# Nanobody mutations against a DUF1353 domain-containing protein

The target is a DUF1353 domain-containing protein from unclassified Caudoviricetes.

Target sequence: MEEFSFTDIPLDYVITEDKFRFREDYPTPEVTVPKGLVTDGASVPRWLQGLYPAYYKYFPAAAVHDYMYGSGLYERKECDNLFRDNMRYRLKLSWRYWLVMWVFVRLCGSSHFTKRKAEGNVIQKR

Starting nanobody, numbered sequentially: QVQLVESGGGSVQAGGSLRLSCAASGSDFSINGMGWYRQAPGKQRELVAAIDNYGNIRYADFVKGRFTISRDNAKNTVYLQMNSLKPEDTAVYYCKAEEVPEDDYYDYEDYWGQGTQVTVSS

Predicted complex (target, then binder):
Amino acid sequence: MEEFSFTDIPLDYVITEDKFRFREDYPTPEVTVPKGLVTDGASVPRWLQGLYPAYYKYFPAAAVHDYMYGSGLYERKECDNLFRDNMRYRLKLSWRYWLVMWVFVRLCGSSHFTKRKAEGNVIQKR
Amino acid sequence: QVQLVESGGGSVQAGGSLRLSCAASGSDFSINGMGWYRQAPGKQRELVAAIDNYGNIRYADFVKGRFTISRDNAKNTVYLQMNSLKPEDTAVYYCKAEEVPEDDYYDYEDYWGQGTQVTVSS
Repeated sequence: MEEFSFTDIPLDYVITEDKFRFREDYPTPEVTVPKGLVTDGASVPRWLQGLYPAYYKYFPAAAVHDYMYGSGLYERKECDNLFRDNMRYRLKLSWRYWLVMWVFVRLCGSSHFTKRKAEGNVIQKR
Repeated sequence: QVQLVESGGGSVQAGGSLRLSCAASGSDFSINGMGWYRQAPGKQRELVAAIDNYGNIRYADFVKGRFTISRDNAKNTVYLQMNSLKPEDTAVYYCKAEEVPEDDYYDYEDYWGQGTQVTVSS
């Protein structure tokens, strides 16, 4: 895995949609998340959000994962494994986050991946 | 329906260059990503390069900076500039496009070109 440290992400809060928009391109070794990407954080079902909020320490990994799901550049397994490795090795989160979230996307992410790939990423221009 | 027309293949000596083109025609751009794959005799088809709608690019490890993928959205065309070609680059090169269906995203399909032969002689 290529060495990389996530940095702070400049975001705009989109009042009308209760979501965040990337204020500038956010480069990572695998993809650059483009300026204007709209995200609601980690795509976590409500029953799991009590323990795994949509906006938490894993947000940069989740945003990359979400973008990659809609990009068409990688297979689902590759996206999911990068999500795990970004949380584990780059964000250095405890196993409670990278293992649980990885198992979740591996078991429950197939329909979400198909839907995101088909819908594409939402990119808002200034 | 998306139709892909490839061009630019041929024979070159080792160290030479080729530029592949793949023009997509059909409906408006619901195309999510485009890329190039190759298949040598007796081998599995493998990714060479892919590019998304926003300029993110993926190269296979064996490319090592020798190839450059680019996309002209106005012409619905993806290009592969291949430099410093080696005999092991000899293969049929296929263009791939991913369509995002407007009404039925559960049944989207990858579209493939017919392939163009690239032959690199020593």

All structures and statements about binding here come from computation, not from experiment.

## G33R/I51L/V100L

This mutant alters one residue in each binder CDR. The starting design, which is the first parent, has no reliably modelled binding position, so G33, I51 and V100 have no assignable partners. The mutant is inferior by the score and is not placed reliably either, leaving the cause unknown.

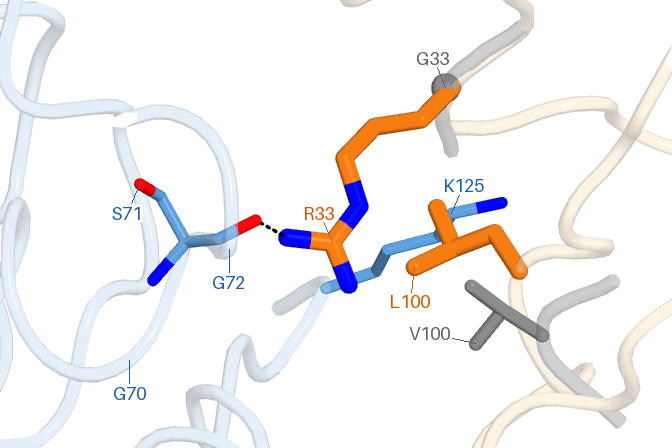
G33R and V100L with target G70, S71, G72 and K125, the parent overlaid on the mutant's pose; old side chains are gray, new ones orange and target residues blue. Dashes in these pictures mark polar contacts in a single prediction; a bond that most other predictions lack is treated as absent in the text.

## Y54S/R58K/Y108M

Binder Y54 and R58 lie in CDR2 and Y108 in CDR3, all without established contacts. Predicted affinity decreases. The mutant gives up two aromatic rings while keeping the positive charge at 58, but its pose is too uncertain to show which change matters.

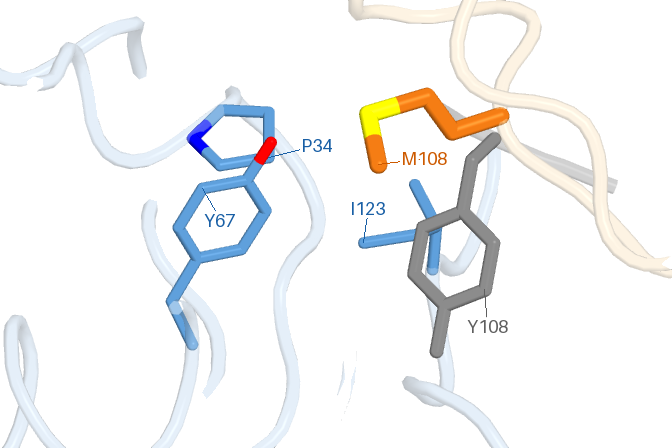
Y108M with target P34, Y67 and I123, the parent overlaid on the mutant's pose.

## Y54I/N56L

Aliphatic side chains replace binder Y54 and N56, CDR2 residues whose partners are unknown. The pair is predicted to weaken binding. The added hydrophobic surface yields no dependable interface.

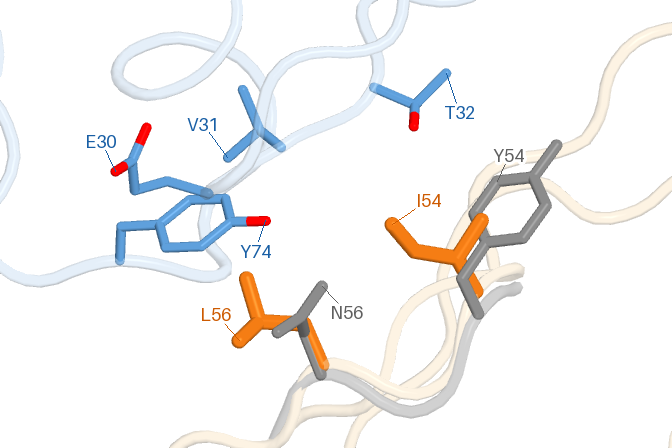
Y54I and N56L with target E30, V31, T32 and Y74, the parent overlaid on the mutant's pose.

## N56R/V100P/Y108P

Binder CDR2 gains a positive charge and CDR3 two prolines, at positions with no defined contacts. The mutant is inferior by the score. Proline restricts a loop's backbone, but with docking still unresolved, that explanation is only a possibility.

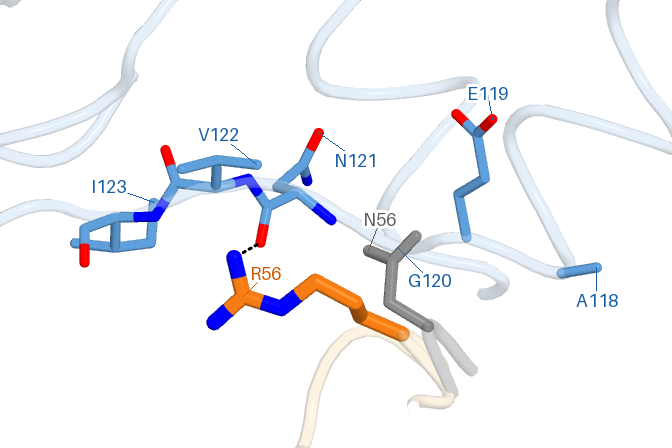
N56R with target A118 through I123, the parent overlaid on the mutant's pose.

## N32I/N56E

Binder N32 in CDR1 becomes hydrophobic and N56 in CDR2 acidic; neither asparagine has a known partner. Predicted affinity decreases, and no trustworthy complex emerges to explain why.

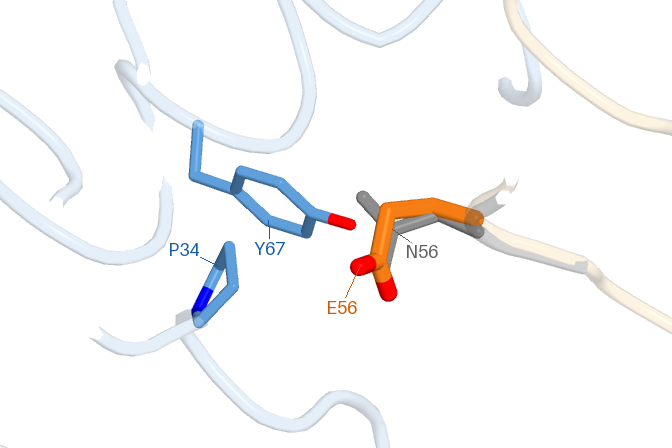
N56E with target P34 and Y67, the parent overlaid on the mutant's pose.

## R58Y

An aromatic ring replaces the charge of binder R58, whose contacts are undefined. This CDR2 mutation is predicted to weaken binding. The comparison favors arginine, although neither design is positioned well enough to suggest a reason.

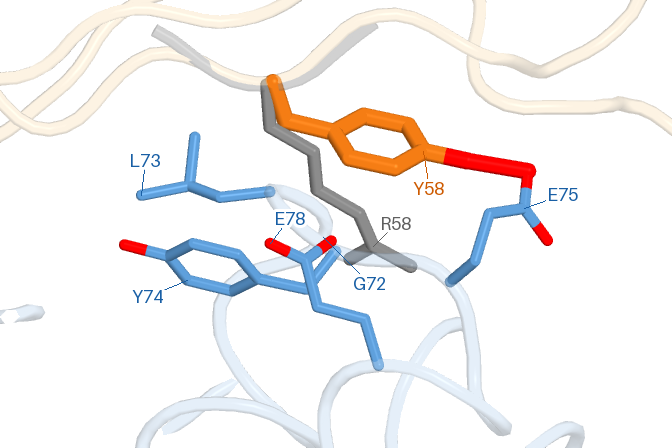
R58Y with target G72, L73, Y74, E75 and E78, the parent overlaid on the mutant's pose.

## Y54F/V100D/Y105M

Binder Y54 loses its hydroxyl, while CDR3 gains an acid at 100 and a flexible methionine at 105. None of the old residues has an assigned contact. The combination is inferior by the score, and its placement remains ambiguous.

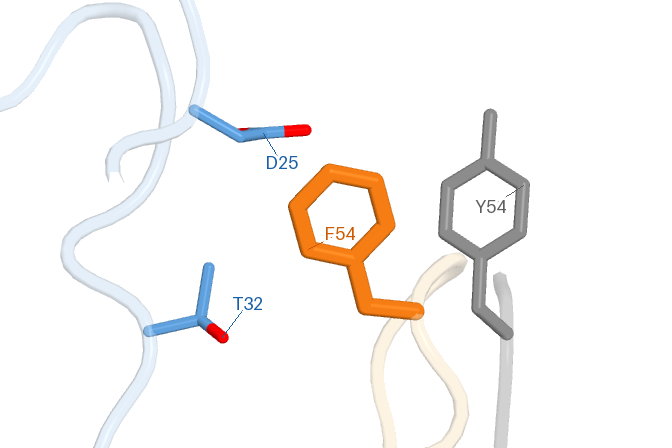
Y54F with target D25 and T32, the parent overlaid on the mutant's pose.

## N56F/Y108L

This mutant adds a ring at binder N56 and removes one at Y108, again without known partners. Predicted affinity decreases. There are no credible contacts to interpret, and the starting design remains the parent.

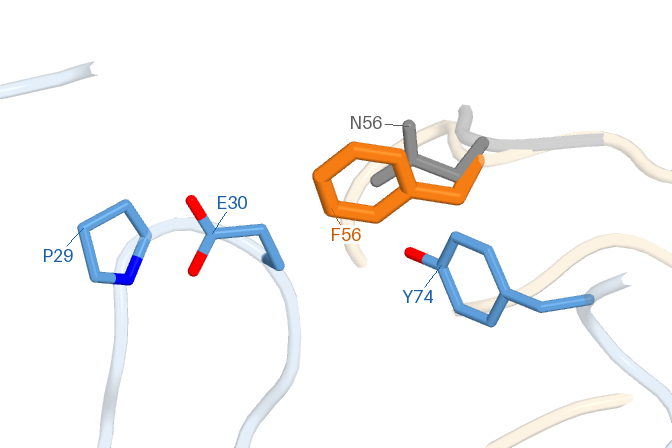
N56F with target P29, E30 and Y74, the parent overlaid on the mutant's pose.

## Y105T

Small, β-branched threonine replaces binder Y105, a CDR3 residue with no established contact. The mutation is predicted to strengthen binding, and this mutant becomes the parent.

The complex now has a defined pose, with binder N32 beside target G70, CDR2 reaching target V31, T32 and Y67, and CDR3 against target T114 and K117. Binder T105 itself only grazes target A118, too little to explain the gain. Threonine may instead let the loop adopt a more suitable shape.

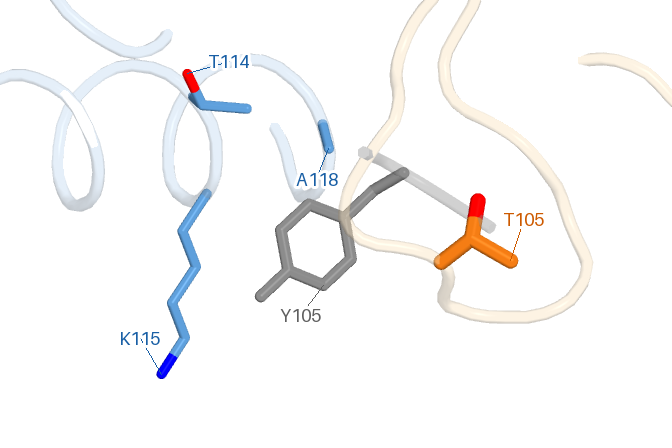
Y105T with target T114, K115 and A118.

## Y108N

In the new parent, binder Y108 rests against helical target residues T114 and K117 and hydrogen-bonds to K117. The asparagine mutant is inferior by the score. Its pose is uncertain, which suggests that this arrangement relies on the reach and broad surface of tyrosine. The parent is retained.

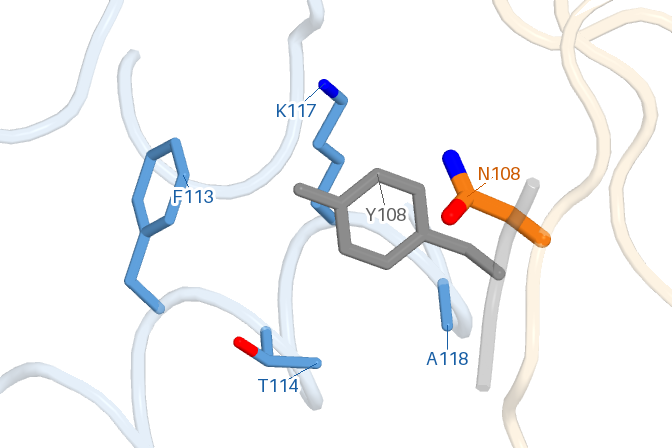
Y108N with target F113, T114, K117 and A118.

## N32D/A50S/Y108R

Binder N32 hydrogen-bonds to the backbone of target G70, A50 in CDR2 brushes target L73, and Y108 lies against target T114 and K117. Predicted affinity decreases sharply, and the defined pose disappears.

Aspartate lacks the donor group of asparagine, and arginine could bring a positive charge close to target K117. Either might contribute, but their effects cannot be separated from each other or from A50S.

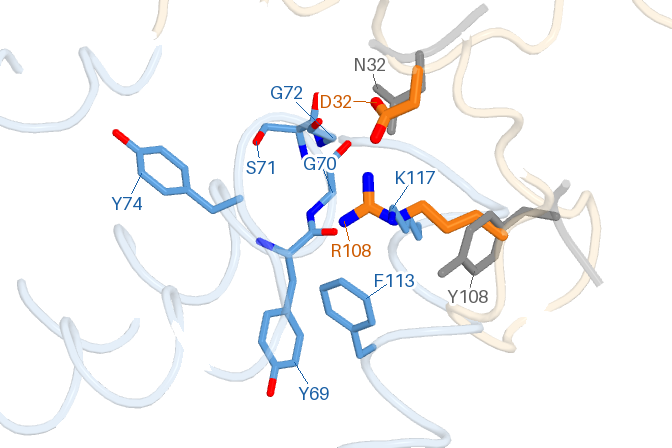
Y108R and N32D overlaid on the parent's pose, with target Y69, G70, S71, G72, F113 and K117.

## N32T/N56S

Both binder asparagines are shortened. N32 bonds to the target G70 backbone, while N56 contacts target strand residues V31 and T32 and hydrogen-bonds to the T32 backbone and to Y67. The mutant is far inferior by the score.

It has no dependable pose. The shorter hydroxyl side chains may fail to reach the partners of the amides, although neither mutation is tested alone.

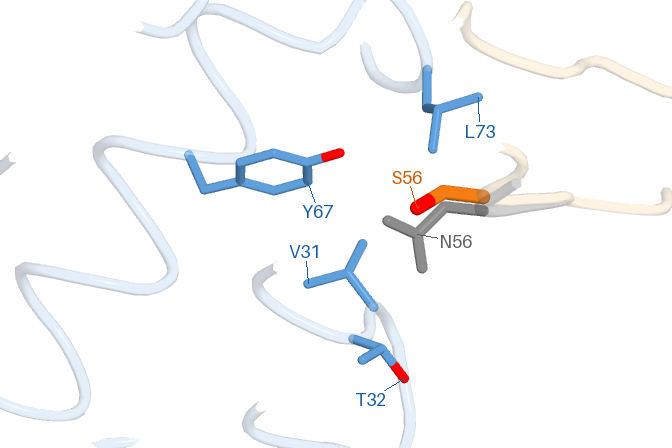
N56S overlaid on the parent's pose, with target V31, T32, Y67 and L73.

## E98R/Y108N

Binder E98 in CDR3 touches target G72 and forms a salt bridge with target K117, which Y108 also contacts along with target T114. The pair is predicted to strengthen binding greatly, and both mutations enter the parent.

The pose shifts. Binder R98 hydrogen-bonds to the backbones of target Y69 and F113 and lies against G72 and F113, while N108 makes only glancing contacts. Binder N32 and G33 gain contacts with target S71, and framework Y37 bonds to target E75, although binder V100 leaves target A118.

Because Y108N alone is inferior, E98R accounts for the turnaround, at least with asparagine at 108. Arginine probably suits this site because it can donate hydrogen bonds to exposed backbone carbonyls, which glutamate cannot.

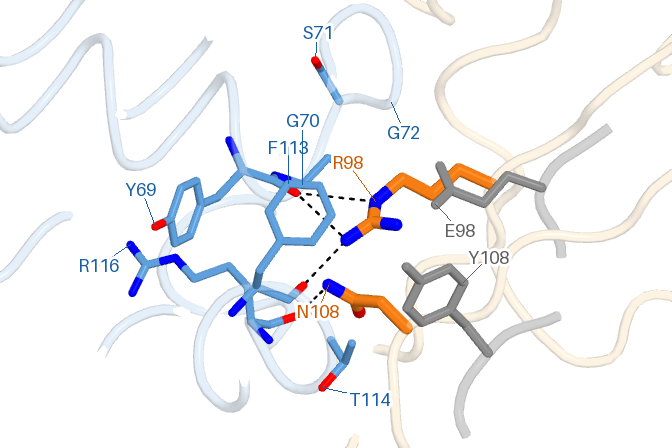
E98R and Y108N with target Y69, G70, S71, G72, F113 and T114.

## P101S/Y106G/N108Y

All three mutations lie in binder CDR3. P101 and Y106 have no persistent target contact, and N108 only skims target G70 and F113 through K115. Predicted affinity increases, and all three are carried forward.

The pose moves again. Binder S101 meets target F113, G106 brushes target Y69, and the restored Y108 packs against Y69 while its backbone bonds to target S111. In CDR1, binder F29 gains contacts with target F113, K117 and V122. Meanwhile binder R98 releases target F113, and binder D107 leaves target K115.

Removing a proline and introducing a glycine may free the loop to refit around the target's aromatic residues, but no single mutation can be credited.

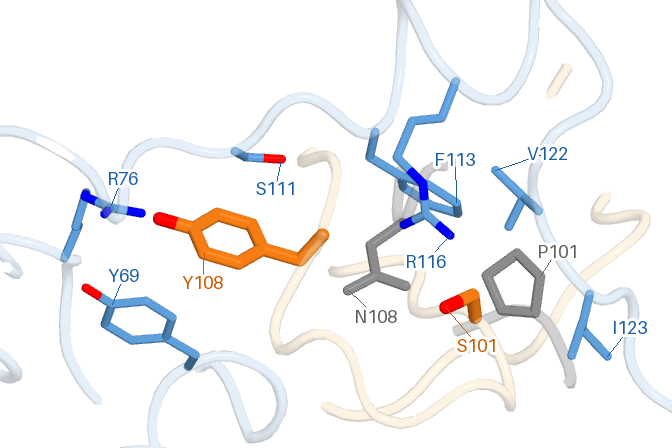
N108Y and P101S with target Y69, S111, F113 and R116.

## R58Y in the E98R/P101S/Y105T/Y106G background

Binder R58 now lies against target loop residues L73 and Y74, hydrogen-bonds to the L73 backbone and forms a salt bridge with target E78. Tyrosine is predicted to weaken binding substantially, so the parent stands.

Binder Y58 keeps only the packing against target Y74. Elsewhere, the salt bridge from binder K96 to target E75 and the bond from binder R98 to the target Y74 backbone are lost. Binder F29 leaves target F113 and gains K125. A neutral ring cannot replace the charge pair with target E78, and that loss plausibly loosens the neighboring network.

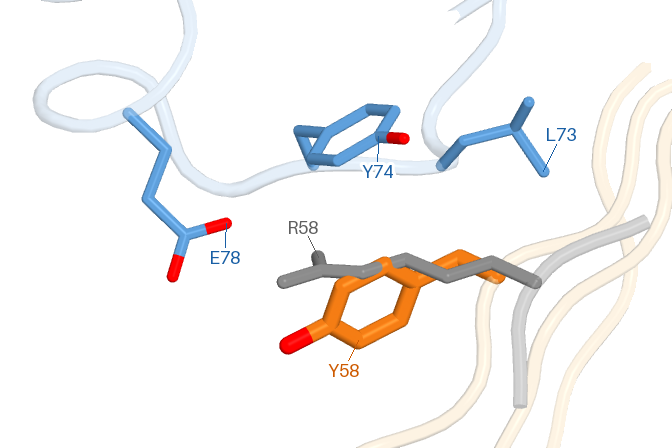
R58Y with target L73, Y74 and E78.

## G33S/D107Y

Binder G33 in CDR1 forms a main-chain hydrogen bond with the backbone of target S71. Binder D107 in CDR3 contacts target F113 and R116, forming a salt bridge with the latter. The mutant is far inferior by the score and is not carried forward.

In a shifted pose, binder S33 bonds to the target S71 backbone, but the main-chain pairing is gone. Binder Y107 only grazes target R116 and I123, and binder F29 loses target F113, K117 and V122. New contacts from binder N56 to target Y67 and binder Y108 to target F113 do not compensate. The missing salt bridge and crowding at position 33 are both plausible causes.

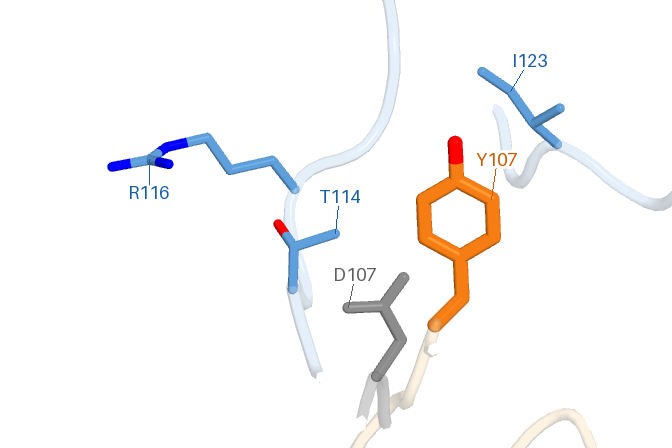
D107Y with target T114, R116 and I123, the parent overlaid on the mutant's pose.

## The E98R/P101S/Y105T/Y106G design

The best design carries these four CDR3 mutations, with position 108 back at tyrosine. It is far superior to the starting nanobody by the score, and its interface is modelled with confidence.

Final sequence: QVQLVESGGGSVQAGGSLRLSCAASGSDFSINGMGWYRQAPGKQRELVAAIDNYGNIRYADFVKGRFTISRDNAKNTVYLQMNSLKPEDTAVYYCKAREVSEDDTGDYEDYWGQGTQVTVSS

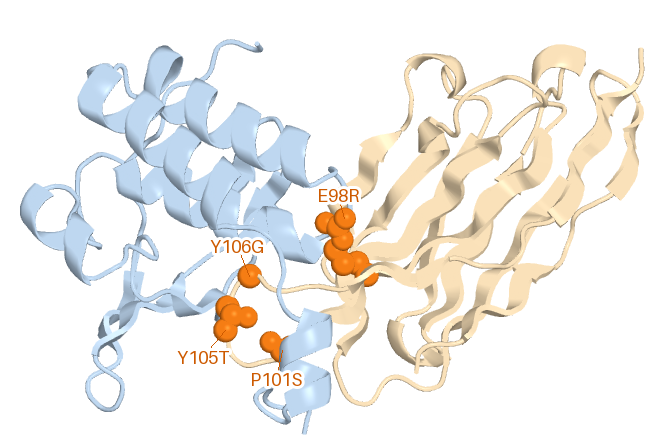
The whole final complex, with the target pale blue, the binder pale orange and side chains that differ from the start as orange spheres.

## What the predictions favor

Around target Y69 through E78, the predictions favor positive charges and hydrogen-bond donors. Binder R58 pairs with target E78, and binder K96 and R98 with target E75. R98 also bonds to the target Y69 and Y74 backbones. The arginines have the clearest support from the mutants. Binder N32 and G33 fit closely against target G70 and S71, while binder D52, Y54 and N56 extend the interface across target Y67 and V31, T32 and P34.

The basic stretch of the target favors acids: binder D103 and D107 pair with target R116, and binder E99 and E109 with target K117. Aromatic side chains supply packing, with binder F29 against target F113 and V122 through Q124, and binder Y108 against target Y69. Many of these roles rest on modelled contacts alone.

Within binder CDR3, the predictions favor threonine over tyrosine at 105, and serine at 101 and glycine at 106 together with Y108. They argue against tyrosine at 58 and against combining a larger residue at 33 with loss of the acid at 107. Replacing binder N32 or N56 also appears risky, since every such mutant is inferior by the score, although each carries other mutations.